A tyrosine in a loop, flanked by acidic side chains and short helical stretches, marks this site on a nuclear pore complex subunit from Flavobacteriales. The binder is a nanobody. Every structure and binding effect here is predicted by computer, not measured at the bench.

Target: MQKLFIQGSKITPEISGDPESGQIQIIGRSIPENATGFYKPLLDWINSYKKEPNSKTQLSFHLDYLNSISQKIIYDILEQMVEVNSKSELIVLWKYDEDDEEILDEGKVFKSRFDLDFQLVEVPDN

Starting nanobody: QVQLVESGGGLVQAGGSLRLSCAASGSIFKKVSMGWYRQAPGKQRELVAVITRRGRTFYADSVEGRSTISSDNAKNTVYLQLSSLKPEDTAVYYCNANRRSLGDGGLFGDYWGQGTQVTVSS

This is the structural model for those sequences.
Amino acid sequence: MQKLFIQGSKITPEISGDPESGQIQIIGRSIPENATGFYKPLLDWINSYKKEPNSKTQLSFHLDYLNSISQKIIYDILEQMVEVNSKSELIVLWKYDEDDEEILDEGKVFKSRFDLDFQLVEVPDN
Amino acid sequence: QVQLVESGGGLVQAGGSLRLSCAASGSIFKKVSMGWYRQAPGKQRELVAVITRRGRTFYADSVEGRSTISSDNAKNTVYLQLSSLKPEDTAVYYCNANRRSLGDGGLFGDYWGQGTQVTVSS
């Protein structure tokens, strides 16, 4: 299974997935004008990955803004990752910058909706 | 519950300027990011600008350098200053707030205003 890399932009996150290390990262901001088209490669990749996941998987998010359709897509990602969790170890990291209550609150909502090892991780500024 | 009311639209000559306002009513204006979108006839609604709760701003390429988004928390109001207006800026402009952060019972979605028309004549 191949590695995934999607270069970030001013309005879309950088996305990486490595099936050999089990590391999946989504970093930046998410205000895509075509959210379905932008995220389709990641969703397709996860659909393949979840069939035979790494023994340990870490899914991490570090976003400074996300629009409502991006929130819905992250929910869909987490739903698919429930299958990964049923087959192997999964840790979800929701990273938020110091004092970013909006991103922290969004992480709390996702955490409350899923029976996953979902950790809210403060990243110090500076 | 949040209501968003836009104002400040109108007819303006090309090269002119307008300031749009979005007044938010309800108790949670400080807790959400606010944005401006626009929709021209026959086109999909598109992003114009966003201001986050922390005060970071993002602009669509089509308006970058010609627009400024700002907020006045004391008035629960977000502003969009448009300058160097072009006929292609003609659209209905909508104010937006992310509904999910407001906890109104929906899992995903936004609050939207009714819109304010901006018409740029040549």

Numbering runs sequentially along each chain, without an antibody scheme. Each candidate mutates the template, the best design so far. Mutated positions are always the binder's, and the partners they touch are the target's.

Would you expect R53H+R100W+F108Y to loosen the binder's hold? R53 in CDR2 pairs with target D105; in CDR3, R100 grazes Q71 and E106, while F108 rests on Q71, K72 and Y75. No, the predicted hold is about unchanged, and the template stays. W100 packs against target Q71 and V109, perhaps offsetting the lost salt bridge and Y108's disengagement.

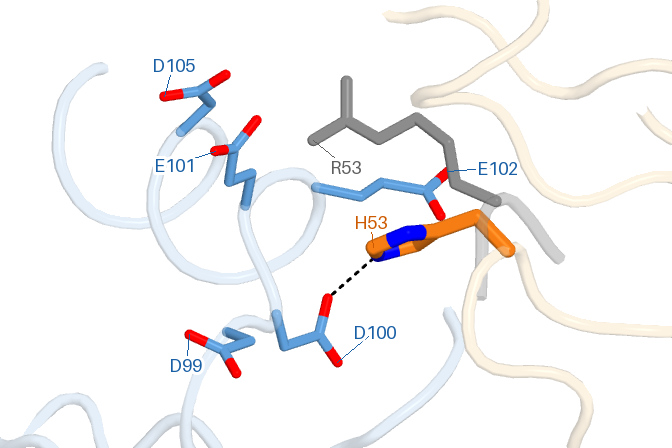
R53H near target D100, E102 and D105, with the old side chain gray, the new one orange and target residues blue. In every panel, a dashed line is a polar contact in that particular model; the text counts only contacts that most of the models share.

Does R54G+R100K+S101R give better affinity than the template? R54 in CDR2 pairs with target D100 and D125, while R100 and S101 skim E106. No, predicted affinity is poorer. K100 gains a salt bridge to target E102, but G54 and R101 find no lasting partner. Removing a positive charge beside acidic residues may be the cost.

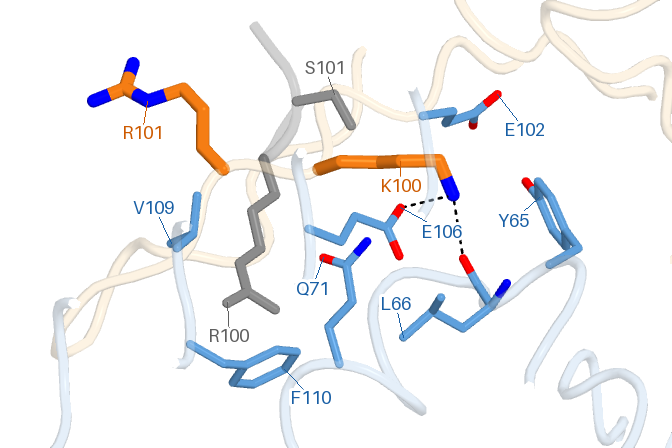
R100K+S101R near target Q71, E102 and E106.

Does S33D+R100K+S101M help or hurt? S33 in CDR1 touches target Y65 and hydrogen-bonds to E102; R100 and S101 are barely engaged. It helps greatly in the prediction and becomes the template. The pose shifts: D33 hydrogen-bonds to target Y65, K100 binds E106 and the L66 backbone, and M101 lies against Q71 and Y75. Anchoring CDR3 probably contributes, though R100K also appeared in the previous, weaker candidate and cannot claim the gain alone.

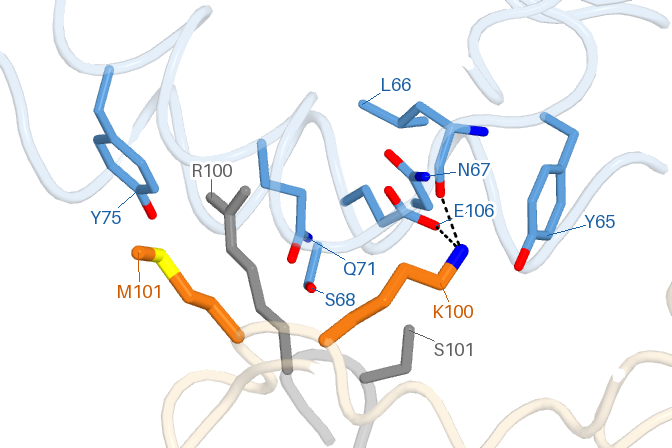
R100K+S101M near target L66, Q71, Y75 and E106.

Is R99L+K100T+G103L likely to strengthen binding? R99 brushes target S68, G103 brushes R113, and K100 holds L66 and E106. No, it probably weakens it greatly. T100 and L103 make backbone hydrogen bonds to target Q71 and R113, but threonine is short and uncharged, so the E106 salt bridge disappears.

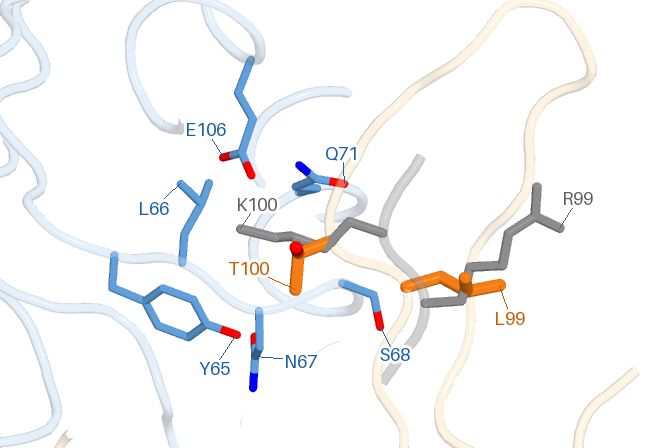
K100T+R99L near target S68, Q71 and E106.

Would you expect F58A+Y59E+K100R to loosen the hold? F58 in CDR2 covers target R29, I31 and Y65, Y59 grazes K10, and K100 pairs with E106. Yes, the predicted hold loosens sharply. No reliable pose emerges, so contacts cannot explain it, though losing the aromatic ring is a plausible cause.

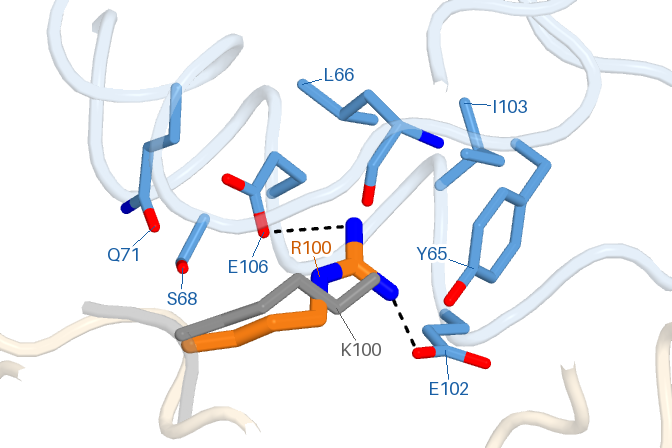
K100R near target L66, Q71 and E106.

Does R56K+N98D+L102R improve on the template's affinity? R56 in CDR2 binds target D100 and the D64 backbone; in CDR3, N98 hydrogen-bonds to S68 and L102 skims V109. Yes, predicted affinity is better, and this becomes the template. K56 preserves arginine's contacts, D98 adds packing on target S68, and both R102 and K100 now pair with target E102. Extra positive charge facing the acidic helix may explain the gain.

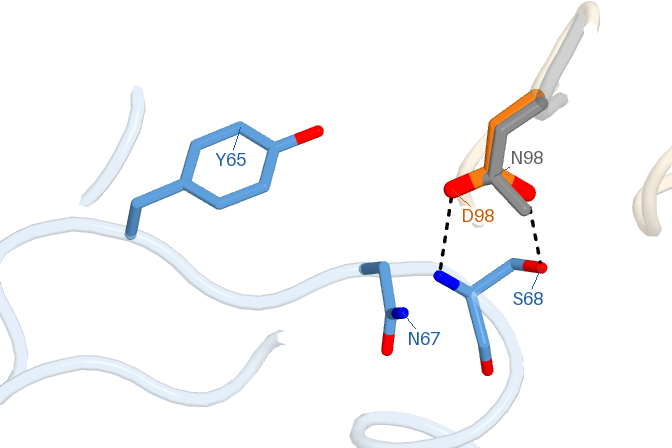
N98D near target Y65, N67 and S68.

Does G103P+F108G+G109A help or hurt? These CDR3 residues only graze the target, at V109, S68 and K72. Neither, by the prediction, so the template stays. P103 packs on target V109 and G108 makes a backbone hydrogen bond to K72, while K100 loses its salt bridges. Gains and losses may cancel.

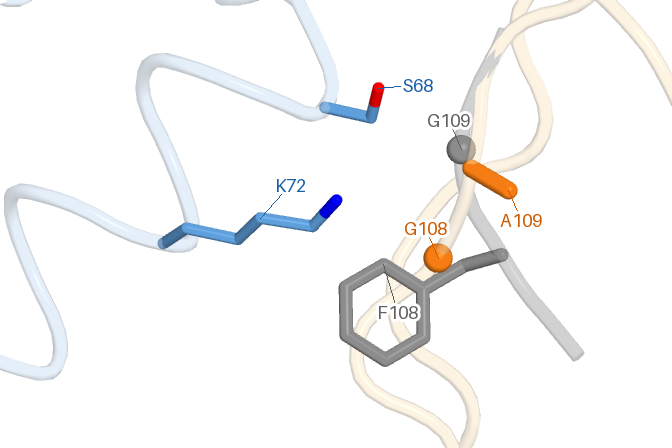
F108G+G109A near target S68 and K72.

Is D33E+F108Q+G109I likely to strengthen binding? D33 hydrogen-bonds to target Y65, while F108 and G109 brush S68. No, it probably weakens it greatly. Binder E33 keeps the Y65 bond and Q108 gains one to target S68, though K100 releases target E102. These modest changes hardly explain so large a drop.

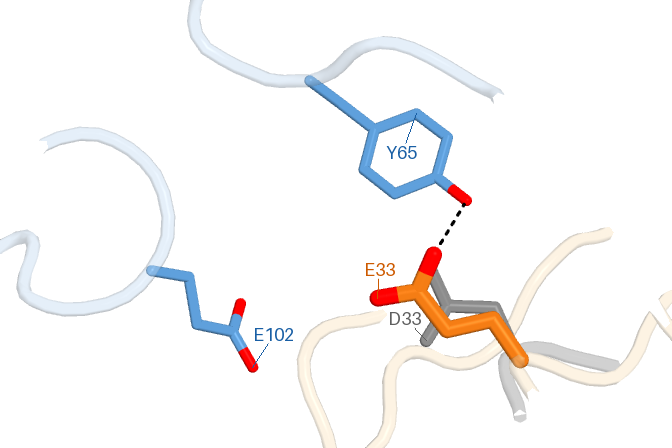
D33E near target Y65 and E102.

Would you expect T52V+R54W+F58K to loosen the hold? T52 in CDR2 and F58 both rest on target Y65, and R54 now pairs with E102. Yes, the modelled hold is far looser. V52 moves to target E102, W54 to D105, and K58 to D64 and D100. Abandoning the tyrosine and the E102 salt bridge probably outweighs these new contacts.

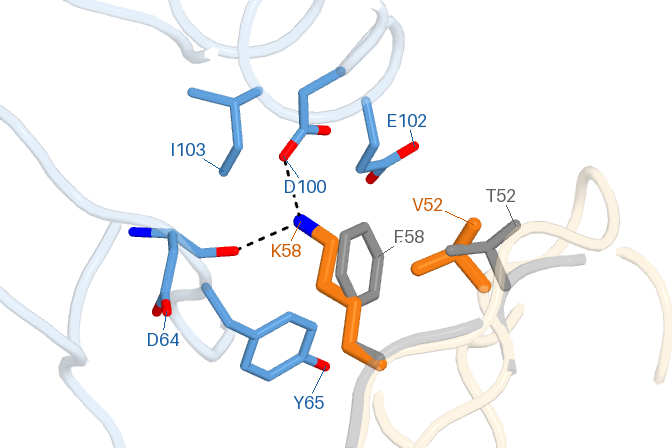
F58K+T52V near target D64, Y65, D100 and E102, with the old binder overlaid on the new pose.

Does R54K+K56D+K100Y give better affinity? The old residues all form salt bridges: R54 with target E102, K56 with D100, and K100 with E102 and E106. No, predicted affinity is far poorer. K54 and Y100 merely pack against the glutamates, and D56 disengages. The acidic surface appears to need those positive partners.

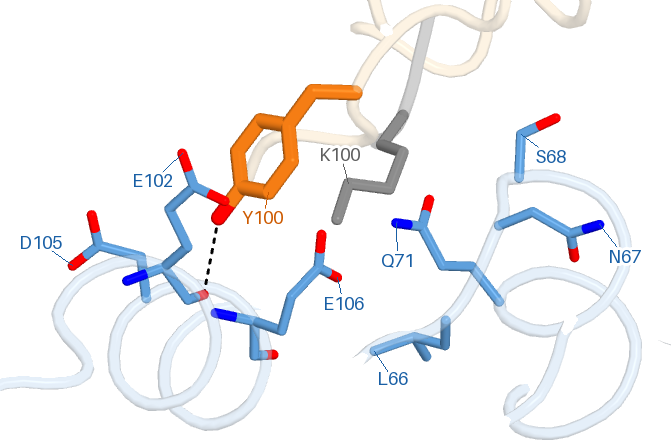
K100Y near target Q71, E102 and E106.

Does V50D+R54Y+F58L help or hurt? V50 in CDR2 and F58 share target I31 and Y65, while R54 pairs with E102. It hurts in the prediction. D50 hydrogen-bonds to target Y65 and Y54 to D105, but D33 leaves the tyrosine and L58 loses R29 and I31. The new bonds seem poor compensation for ring packing and a salt bridge.

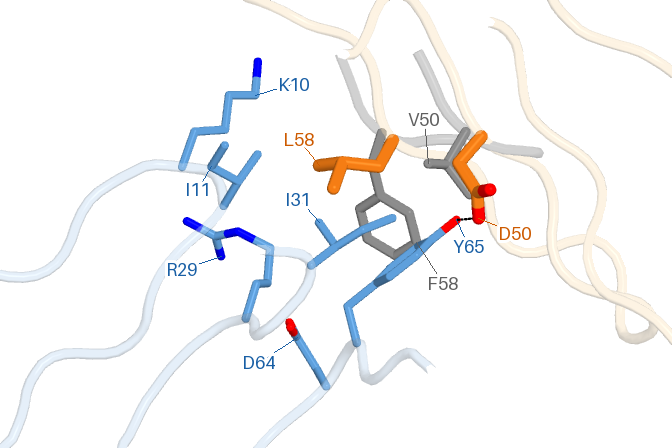
F58L+V50D near target K10, R29, I31 and Y65.

Is D33L+F58M+K100N likely to strengthen binding? D33 and F58 hold target Y65, and K100 bridges E102 and E106. No, it probably weakens it severely. The binder finds no dependable pose, perhaps because a hydrogen bond, a ring and a charge vanish together.

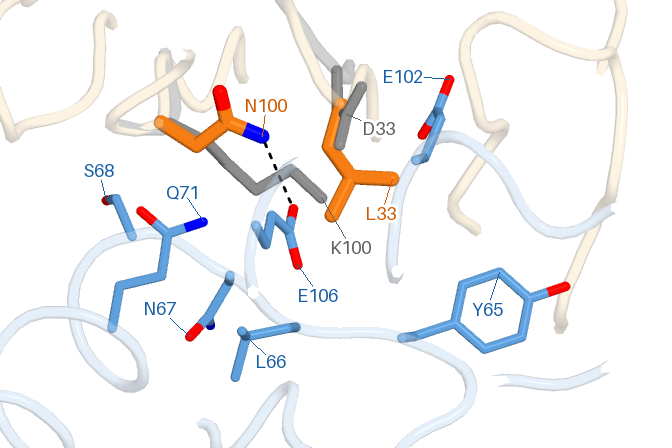
K100N+D33L near target Y65, E102 and E106.

Would you expect D33S+F58W+F108Y to loosen the hold? D33 bonds to target Y65, F58 spans R29, I31 and Y65, and F108 skims S68 and K72. Yes, the predicted hold is much looser. S33 retains the Y65 bond and Y108 packs on target K72, but W58 and framework L47 both lose target I31. The larger ring may fit this patch poorly.

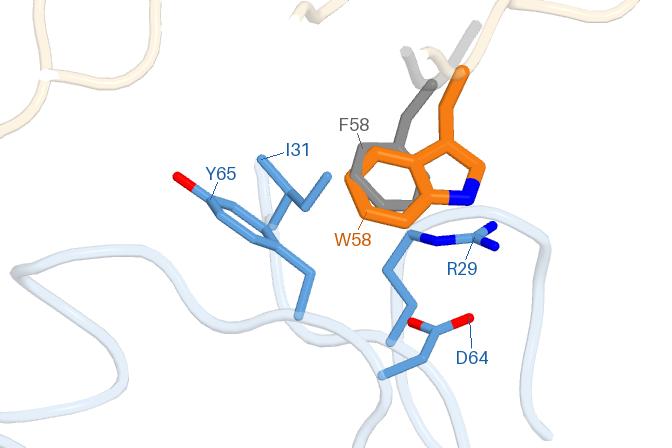
F58W near target R29, I31 and Y65.

Does F58K+D98N+M101I beat the template's affinity? F58 covers the patch around target Y65, D98 bonds to S68, and M101 lies on Q71 and F110. No, computed affinity is far poorer, with no trustworthy pose to inspect. N98 served in earlier templates, so suspicion falls more on the lost ring or the branched isoleucine.

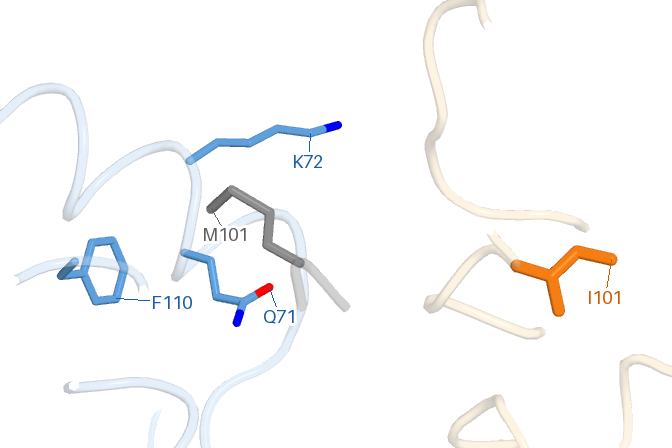
M101I near target Q71, K72 and F110, with the variant overlaid on the earlier design's pose.

Does D33Y+T52V+F58Y help or hurt? All three old residues touch target Y65. It hurts badly in the prediction. V52 stays on the tyrosine, but Y33 turns to target E102 and Y58 keeps only R29 and I31. Binder L47 and V50 also lose target I31, suggesting that the added bulk unsettles the packing.

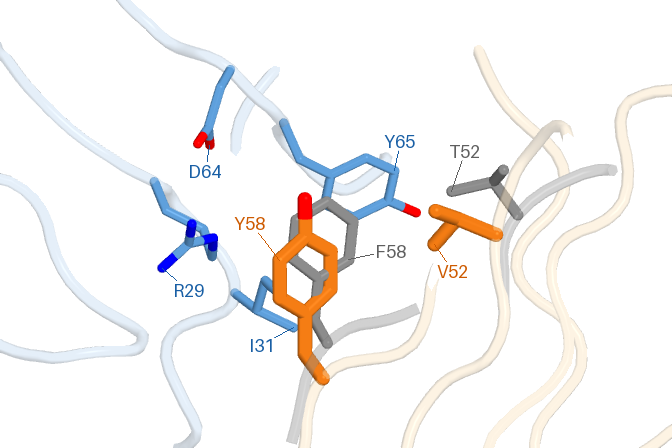
F58Y+T52V near target R29, I31 and Y65.

Is F58L+M101N+R102I likely to strengthen binding? F58 packs on target R29, I31 and Y65, M101 on Q71 and F110, and R102 pairs with E102. No, it probably weakens it. L58 loses target I31, N101 keeps only its backbone bond to Q71, and I102 merely grazes V109. Thinner packing and one less positive charge are likely causes.

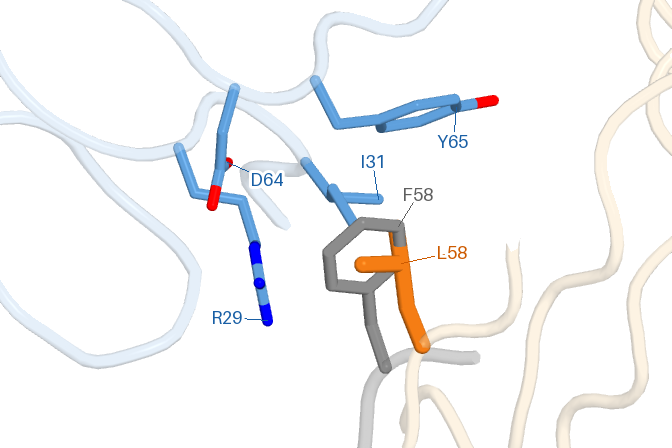
F58L near target R29, I31 and Y65.

Would you expect D33E+F58Y+R102E to loosen the hold? D33 and F58 touch target Y65, while R102 pairs with target E102. Yes, the predicted hold loosens greatly. Binder E33 and Y58 keep their predecessors' partners, but positions 100 and 102 both lose their salt bridges to target E102. Charge reversal beside the acidic helix is the likeliest cause, though it is not tested alone.

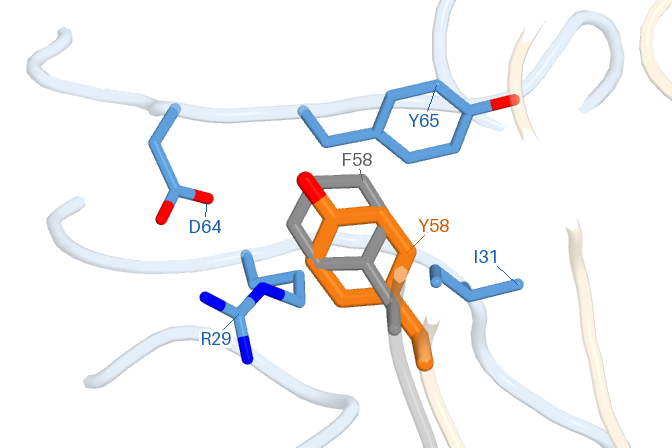
F58Y near target R29, I31 and Y65.

The best design carries S33D+R100K+S101M and R56K+N98D+L102R. It has a confidently modelled interface and is predicted to bind far better than the starting nanobody.

Final nanobody: QVQLVESGGGLVQAGGSLRLSCAASGSIFKKVDMGWYRQAPGKQRELVAVITRRGKTFYADSVEGRSTISSDNAKNTVYLQLSSLKPEDTAVYYCNADRKMRGDGGLFGDYWGQGTQVTVSS

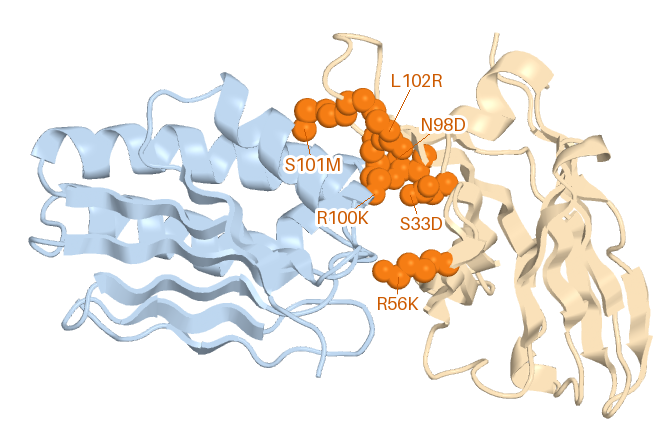
The whole final complex, with the target pale blue, the binder pale orange and side chains that differ from the start as orange spheres.

The predictions favor a binder that surrounds target Y65 and the neighboring I31. Binder F58 supplies the ring, L47, V50 and T52 add packing, and D33 provides a hydrogen bond to the tyrosine. They also favor positive side chains facing the acidic residues: K56 for target D100, R54 and R102 for E102, and K100 for both E102 and E106. Binder D98 offers hydrogen bonding to target S68, M101 lays a flexible, nonpolar chain over Q71 and F110, and framework D61 and E64 pair with target K10.

They disfavor acids at binder positions 56 and 102, extra bulk at 33, and replacing R54, F58 or K100, even with similar residues. Because mutations always come in groups, these preferences are inferred from patterns across candidates, with no single substitution tested in isolation.